Interviewer: The target is acetyl-CoA--acetoacetyl-CoA transferase subunit alpha from Paracoccaceae: MKGALRPEAAAELIPEGASLMIGGFMGVGTPERMIDALVARGVGGLTVIANDTAMPGRGIGKLISSGQVARVIASHIGLNPETQAQMIAGRIACELVPQGTLVERIRAGGMGLGGVLTPTGLGTEVEIGKQTVEVEGRRFLVETPLKADFALIGAWQADYIGNLAYLLTAHNFNPVMALAGHTVIAEPESIVPVGVIPPDAVKTPGVLVDHLLIRAQ

The starting nanobody, numbered sequentially, is: QVQLVESGGGLVQAGGSLRLSCAASGFTYIYNIMAWYRQAPGKEREWVAAINSNSDKIRYADSVKGRFTISRDNAKNTVYLQMNSLKPEDTAVYYCNVYIFYWDGNIDYYWGQGTQVTVSA

All structures and binding outcomes here are computed predictions, not measurements.

What does Asn54→Glu/Tyr99→Phe do in the first round?

Designer: Predicted binding is essentially unchanged. Glu54 adds a salt bridge to target Lys147, and Phe99 meets target Pro205 and Val207 as tyrosine does. The starting design remains the template, the best so far, on which edits are made.

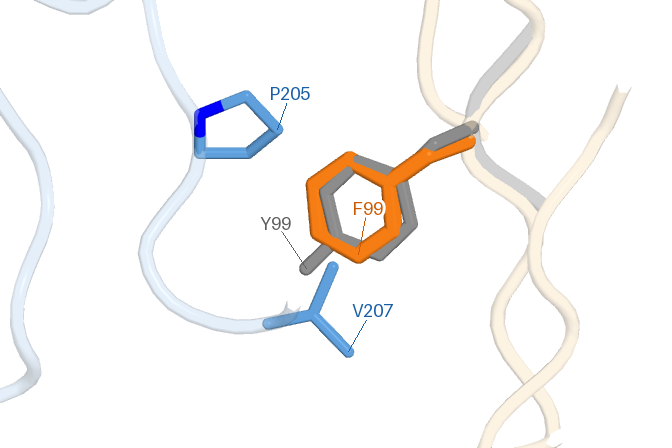
Tyr99→Phe, with the old side chain gray, the new one orange, and target Pro205 and Val207 blue. In every panel, a dashed line is a polar contact in that particular model; only those that persist from model to model count as bonds in the text.

Interviewer: And Asp56→Tyr/Arg59→Lys, in CDR2?

Designer: The predicted effect is strongly negative. Tyr56 gives up the salt bridge to target Lys147. Lys59 keeps the one to target Asp210 but loses a hydrogen bond to the target's His182 backbone. Either edit could be responsible.

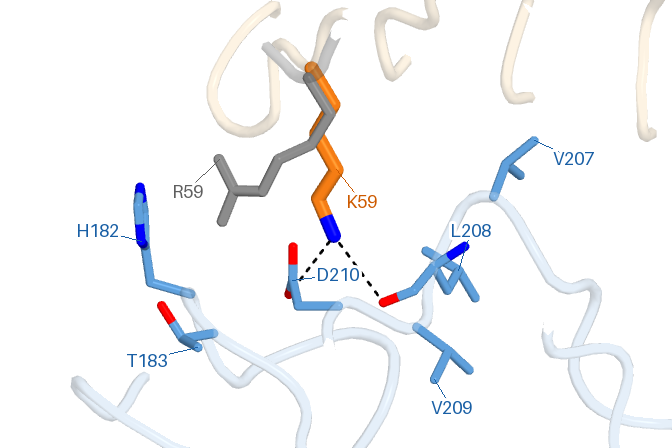
Arg59→Lys near target His182 and Asp210.

Interviewer: What about Ile30→Arg/Tyr31→Asn, in CDR1?

Designer: The pair is predicted to impair binding. Position 30 has no lasting target contact either way. Asn31 still meets target Met111 but loses tyrosine's hydrogen bond to the target's Gly110 backbone, which may contribute.

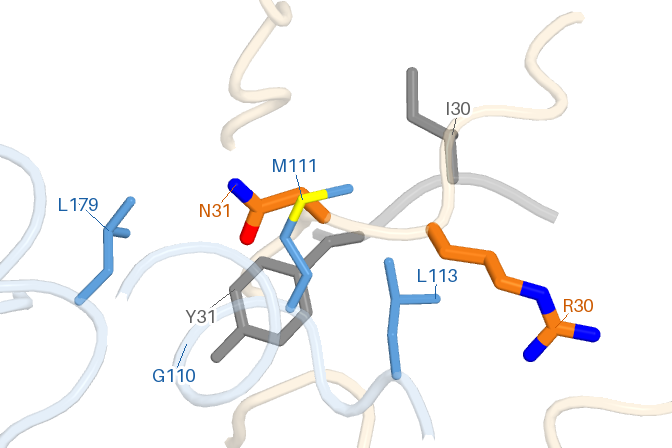
Ile30→Arg/Tyr31→Asn with target Gly110 and Met111.

Interviewer: How does Arg59→His fare?

Designer: It is far less likely to bind, by the model. No reliable binding arrangement emerges. Shorter and mostly neutral, histidine may be unable to replace arginine's salt bridge to target Asp210.

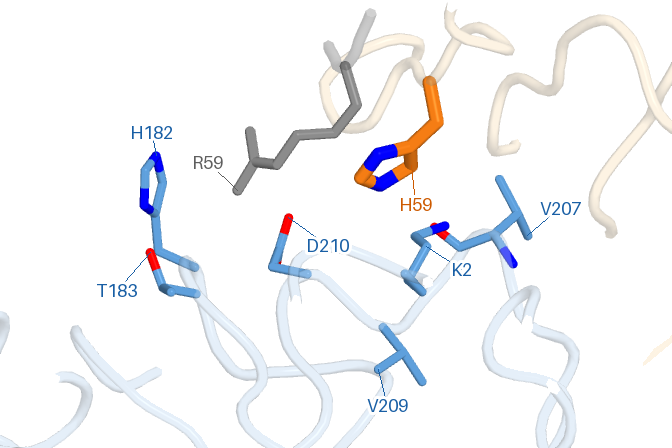
Arg59→His with target His182 and Asp210.

Interviewer: And Arg59→Gln/Tyr109→Arg?

Designer: This is predicted to improve binding and becomes the template. Gln59 trades arginine's contacts for hydrogen bonds to the target backbone at Ile161 and Val207, so a charge here is dispensable. Arg109 grazes target Pro199, whereas tyrosine has no steady partner.

The nanobody also shifts, bringing its Ile33, Trp47 and Ala50 against target Pro205, Ile161 and Val207, respectively, while losing its Tyr31 hydrogen bond and Asp56 salt bridge. Neither edit can be credited alone.

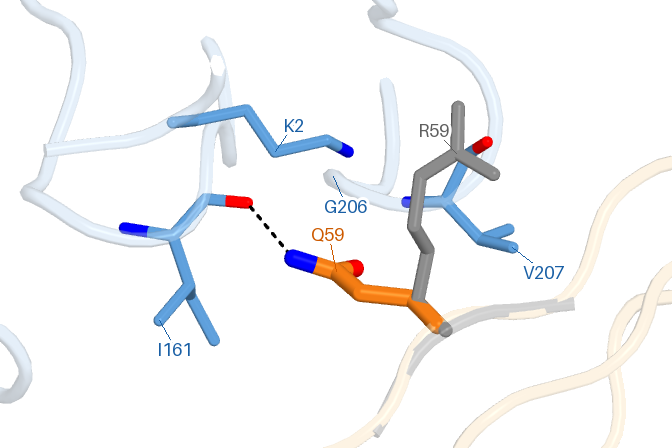
Arg59→Gln near target Lys2, Ile161 and Val207, with the old binder laid onto the new pose.

Interviewer: What does Ile33→Val do to that template?

Designer: The predicted effect is neutral, so isoleucine stays. Valine is one carbon smaller but reaches the same hydrophobic target residues, Pro205, Val207 and Leu208.

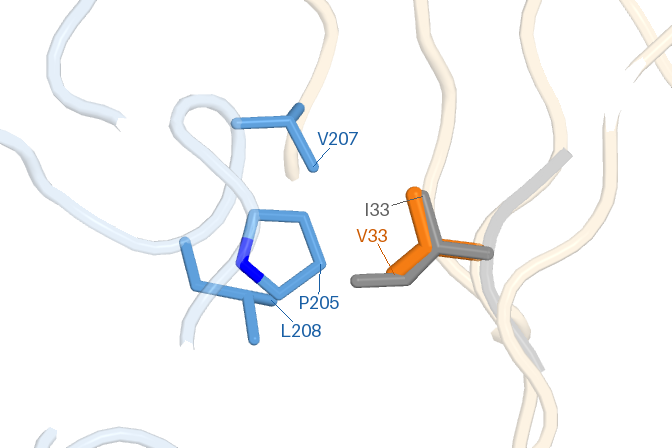
Ile33→Val beside target Pro205, Val207 and Leu208.

Interviewer: And Ile51→Ser, in CDR2?

Designer: It is predicted to impair binding. Both residues only brush target Val207, so the contacts don't explain it. Isoleucine may help support the nanobody's own loop.

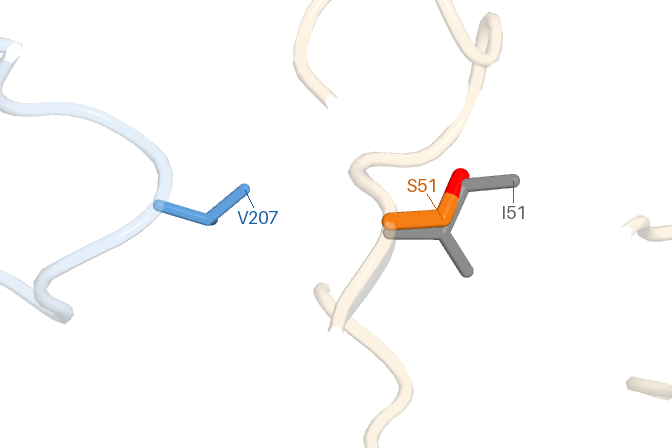
Ile51→Ser with target Val207.

Interviewer: What happens with Gly105→Ala, in CDR3?

Designer: Binding becomes much less likely, by the model. Either residue only skims target Arg107, but the binder's Trp103 loses contact with target Met111 and Leu113. Glycine's backbone flexibility may let the loop position that tryptophan.

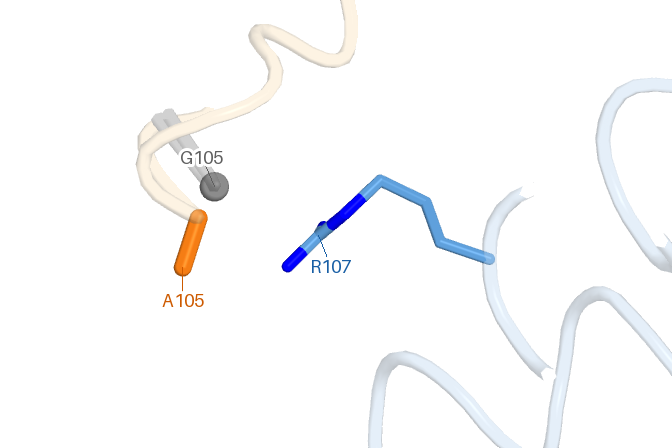
Gly105→Ala near target Arg107.

Interviewer: How about Tyr31→Val?

Designer: The predicted effect is sharply negative. Tyrosine rests against target Met111 and Leu179, which valine seems too short to reach. The nanobody shifts, and its Trp103 again leaves target Met111 and Leu113.

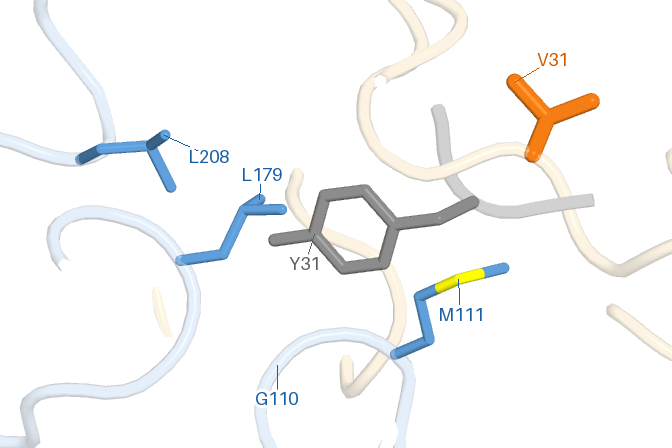
Tyr31→Val with target Met111 and Leu179.

Interviewer: And Tyr31→Gly?

Designer: It is predicted to impair binding severely. Without a side chain, position 31 loses target Leu179 and scarcely reaches Met111. Binder Trp103 also loses that methionine, suggesting that the two aromatic contacts are linked.

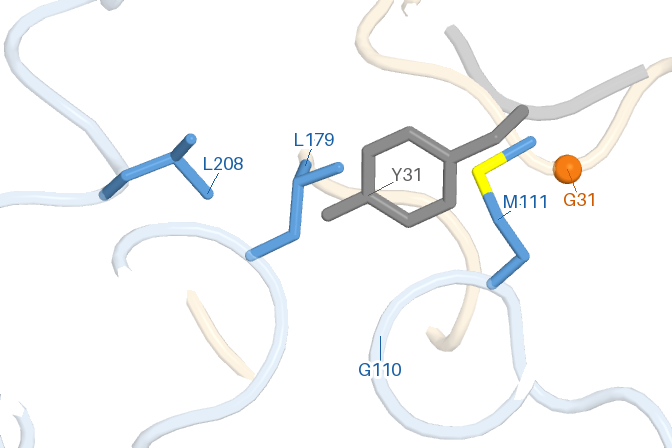
Tyr31→Gly with target Gly110, Met111 and Leu179.

Interviewer: What comes of combining Ile33→Val/Tyr99→Phe?

Designer: Predicted binding stays about level, and the template is unchanged. Val33 keeps isoleucine's partners. Phe99 touches target Val202 as well as Pro205, with no evident benefit.

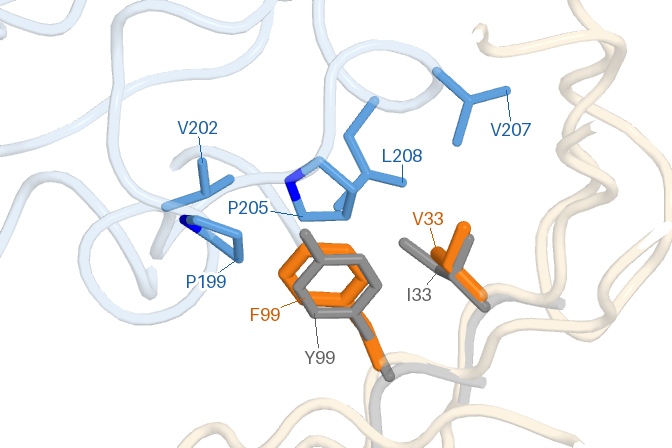
Ile33→Val/Tyr99→Phe near target Val202, Pro205, Val207 and Leu208.

Interviewer: And Tyr31→Phe/Gly105→Tyr?

Designer: This design is far less likely to bind, by the model. Its placement on the target is too uncertain to read contacts from. Replacing Gly105 could suffice, given the alanine result, so this round cannot tell us whether Tyr31's hydroxyl matters.

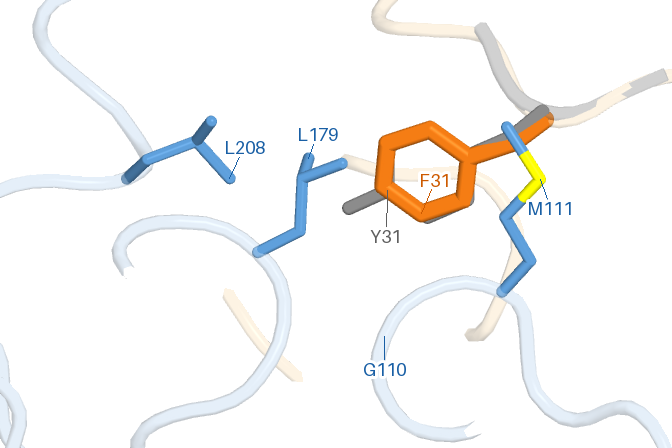
Tyr31→Phe with target Met111 and Leu179.

Interviewer: What about Phe101→Arg, in CDR3?

Designer: The predicted effect is heavily negative. Phenylalanine lies against target Leu179 and Pro205. Arginine gives up those nonpolar contacts and puts a positive charge near target Arg107, which probably repels it.

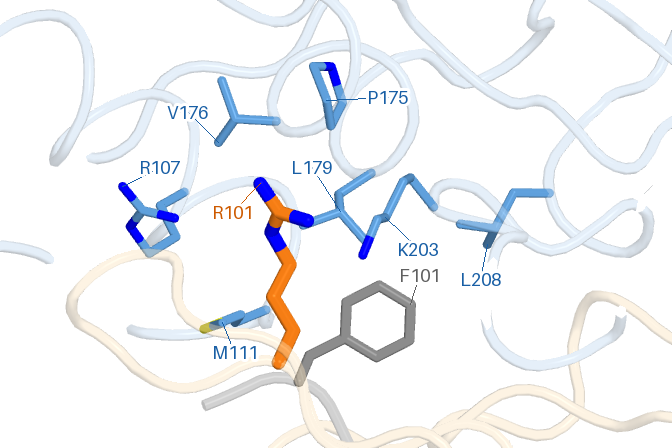
Phe101→Arg near target Arg107 and Leu179.

Interviewer: How does Tyr31→Arg fare?

Designer: It is predicted to impair binding greatly. Arginine reaches target Met111 but misses Leu179, so length apparently cannot substitute for tyrosine's shape.

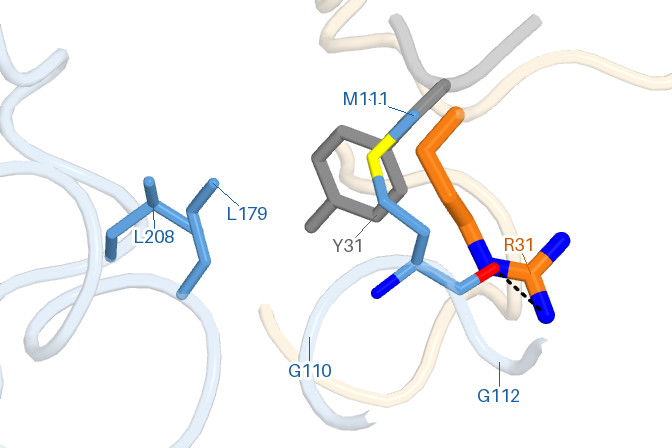
Tyr31→Arg with target Met111 and Leu179.

Interviewer: And Tyr31→Asn on its own?

Designer: The model makes it much less likely to bind. Asparagine keeps target Met111 and hydrogen-bonds to the target's Gly110 backbone, but loses Leu179. The polar bond seems poor compensation for the ring.

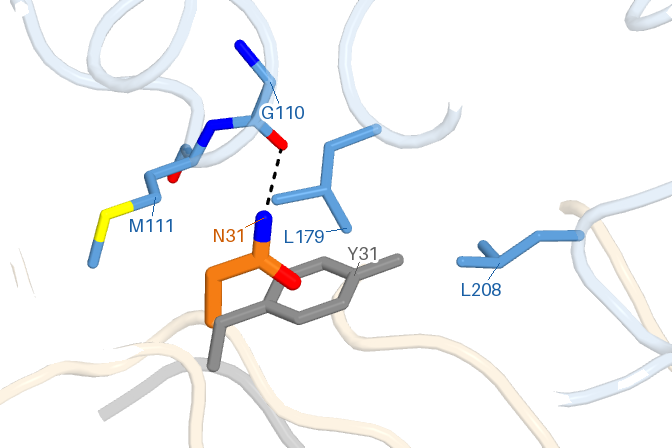
Tyr31→Asn with target Gly110, Met111 and Leu179.

Interviewer: What does Tyr31→Met/Phe101→Tyr do?

Designer: Its predicted effect is strongly negative. Met31 retains target Met111 and Leu179 and adds Gly110, while Tyr101 keeps target Leu179 but loses Pro205. The cost could come from the missing ring at 31, the added hydroxyl at 101, or both.

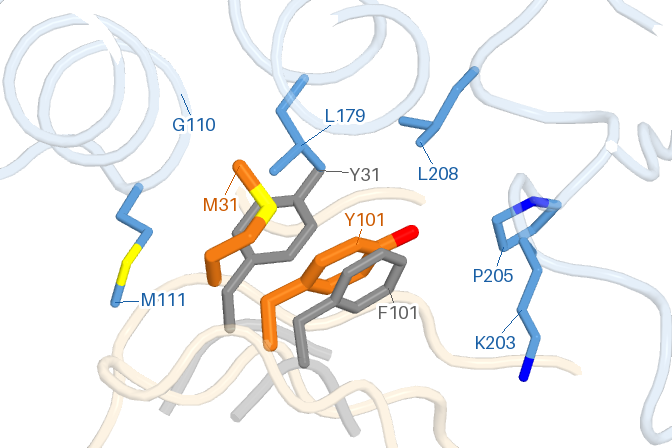
Tyr31→Met/Phe101→Tyr with target Met111, Leu179 and Pro205.

Interviewer: And Tyr99→Ala?

Designer: It is predicted to improve binding and joins the template. Alanine gives up tyrosine's contact with target Pro205, but binder Arg109 now hydrogen-bonds to the target backbone at Pro199 and Val202. Removing the ring may make room for the arginine, which would also fit phenylalanine's lack of effect. The Pro199 bond appears in several unimproved variants too, so the Val202 bond is the more distinctive gain.

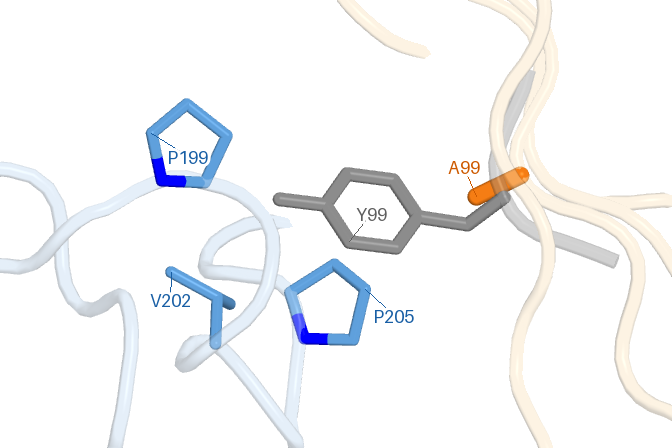
Tyr99→Ala near target Pro199, Val202 and Pro205.

Interviewer: What about Tyr31→Trp/Ile33→Val?

Designer: The pair is far less likely to bind, by the model. Trp31 keeps target Met111 but loses Leu179, and the nanobody shifts. Val33 preserves its contacts and is neutral on the previous template, so tryptophan's bulk is the likelier cause.

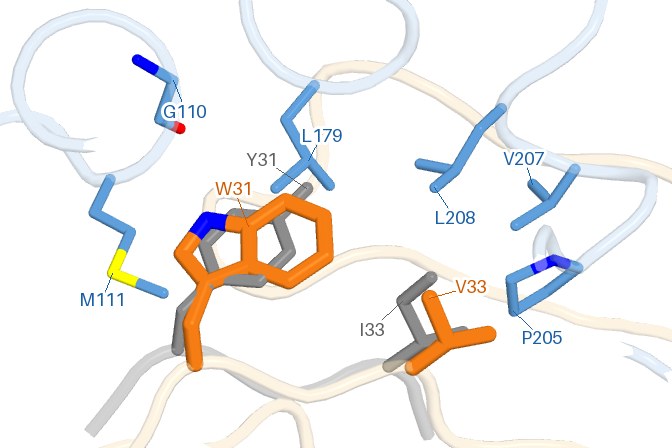
Tyr31→Trp/Ile33→Val with target Met111, Leu179, Pro205 and Val207.

Interviewer: Which design comes out best overall?

Designer: The predictions favor the one carrying Arg59→Gln/Tyr99→Ala/Tyr109→Arg: QVQLVESGGGLVQAGGSLRLSCAASGFTYIYNIMAWYRQAPGKEREWVAAINSNSDKIQYADSVKGRFTISRDNAKNTVYLQMNSLKPEDTAVYYCNVAIFYWDGNIDRYWGQGTQVTVSA

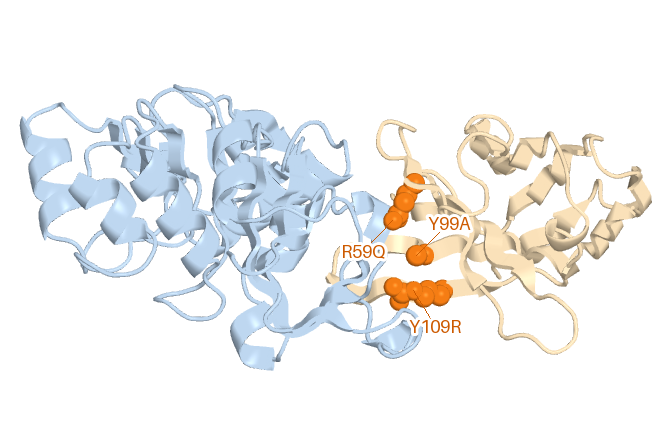
The final complex, with the target pale blue, the binder pale orange, and side chains that differ from the start as orange spheres.

Interviewer: So what does this target want from a binder?

Designer: The predictions favor well-fitted aromatic rings on its nonpolar surface: Tyr31 against target Met111 and Leu179, Phe101 against target Leu179 and Pro205, and Trp103, itself never edited, against target Met111 and Leu113. At binder position 33, isoleucine or valine covers target Pro205, Val207 and Leu208.

Around these, they favor side chains that hydrogen-bond to the target's backbone, Gln59 and Arg109, together with a small alanine at 99. They also favor keeping the binder's Gly105 and Ile51, although both hardly contact the target.

They disfavor every tested replacement of Tyr31, histidine at 59, and arginine at 101 beside target Arg107. A new hydrogen bond or salt bridge does not by itself improve predicted binding, especially when a ring's contacts are lost in exchange.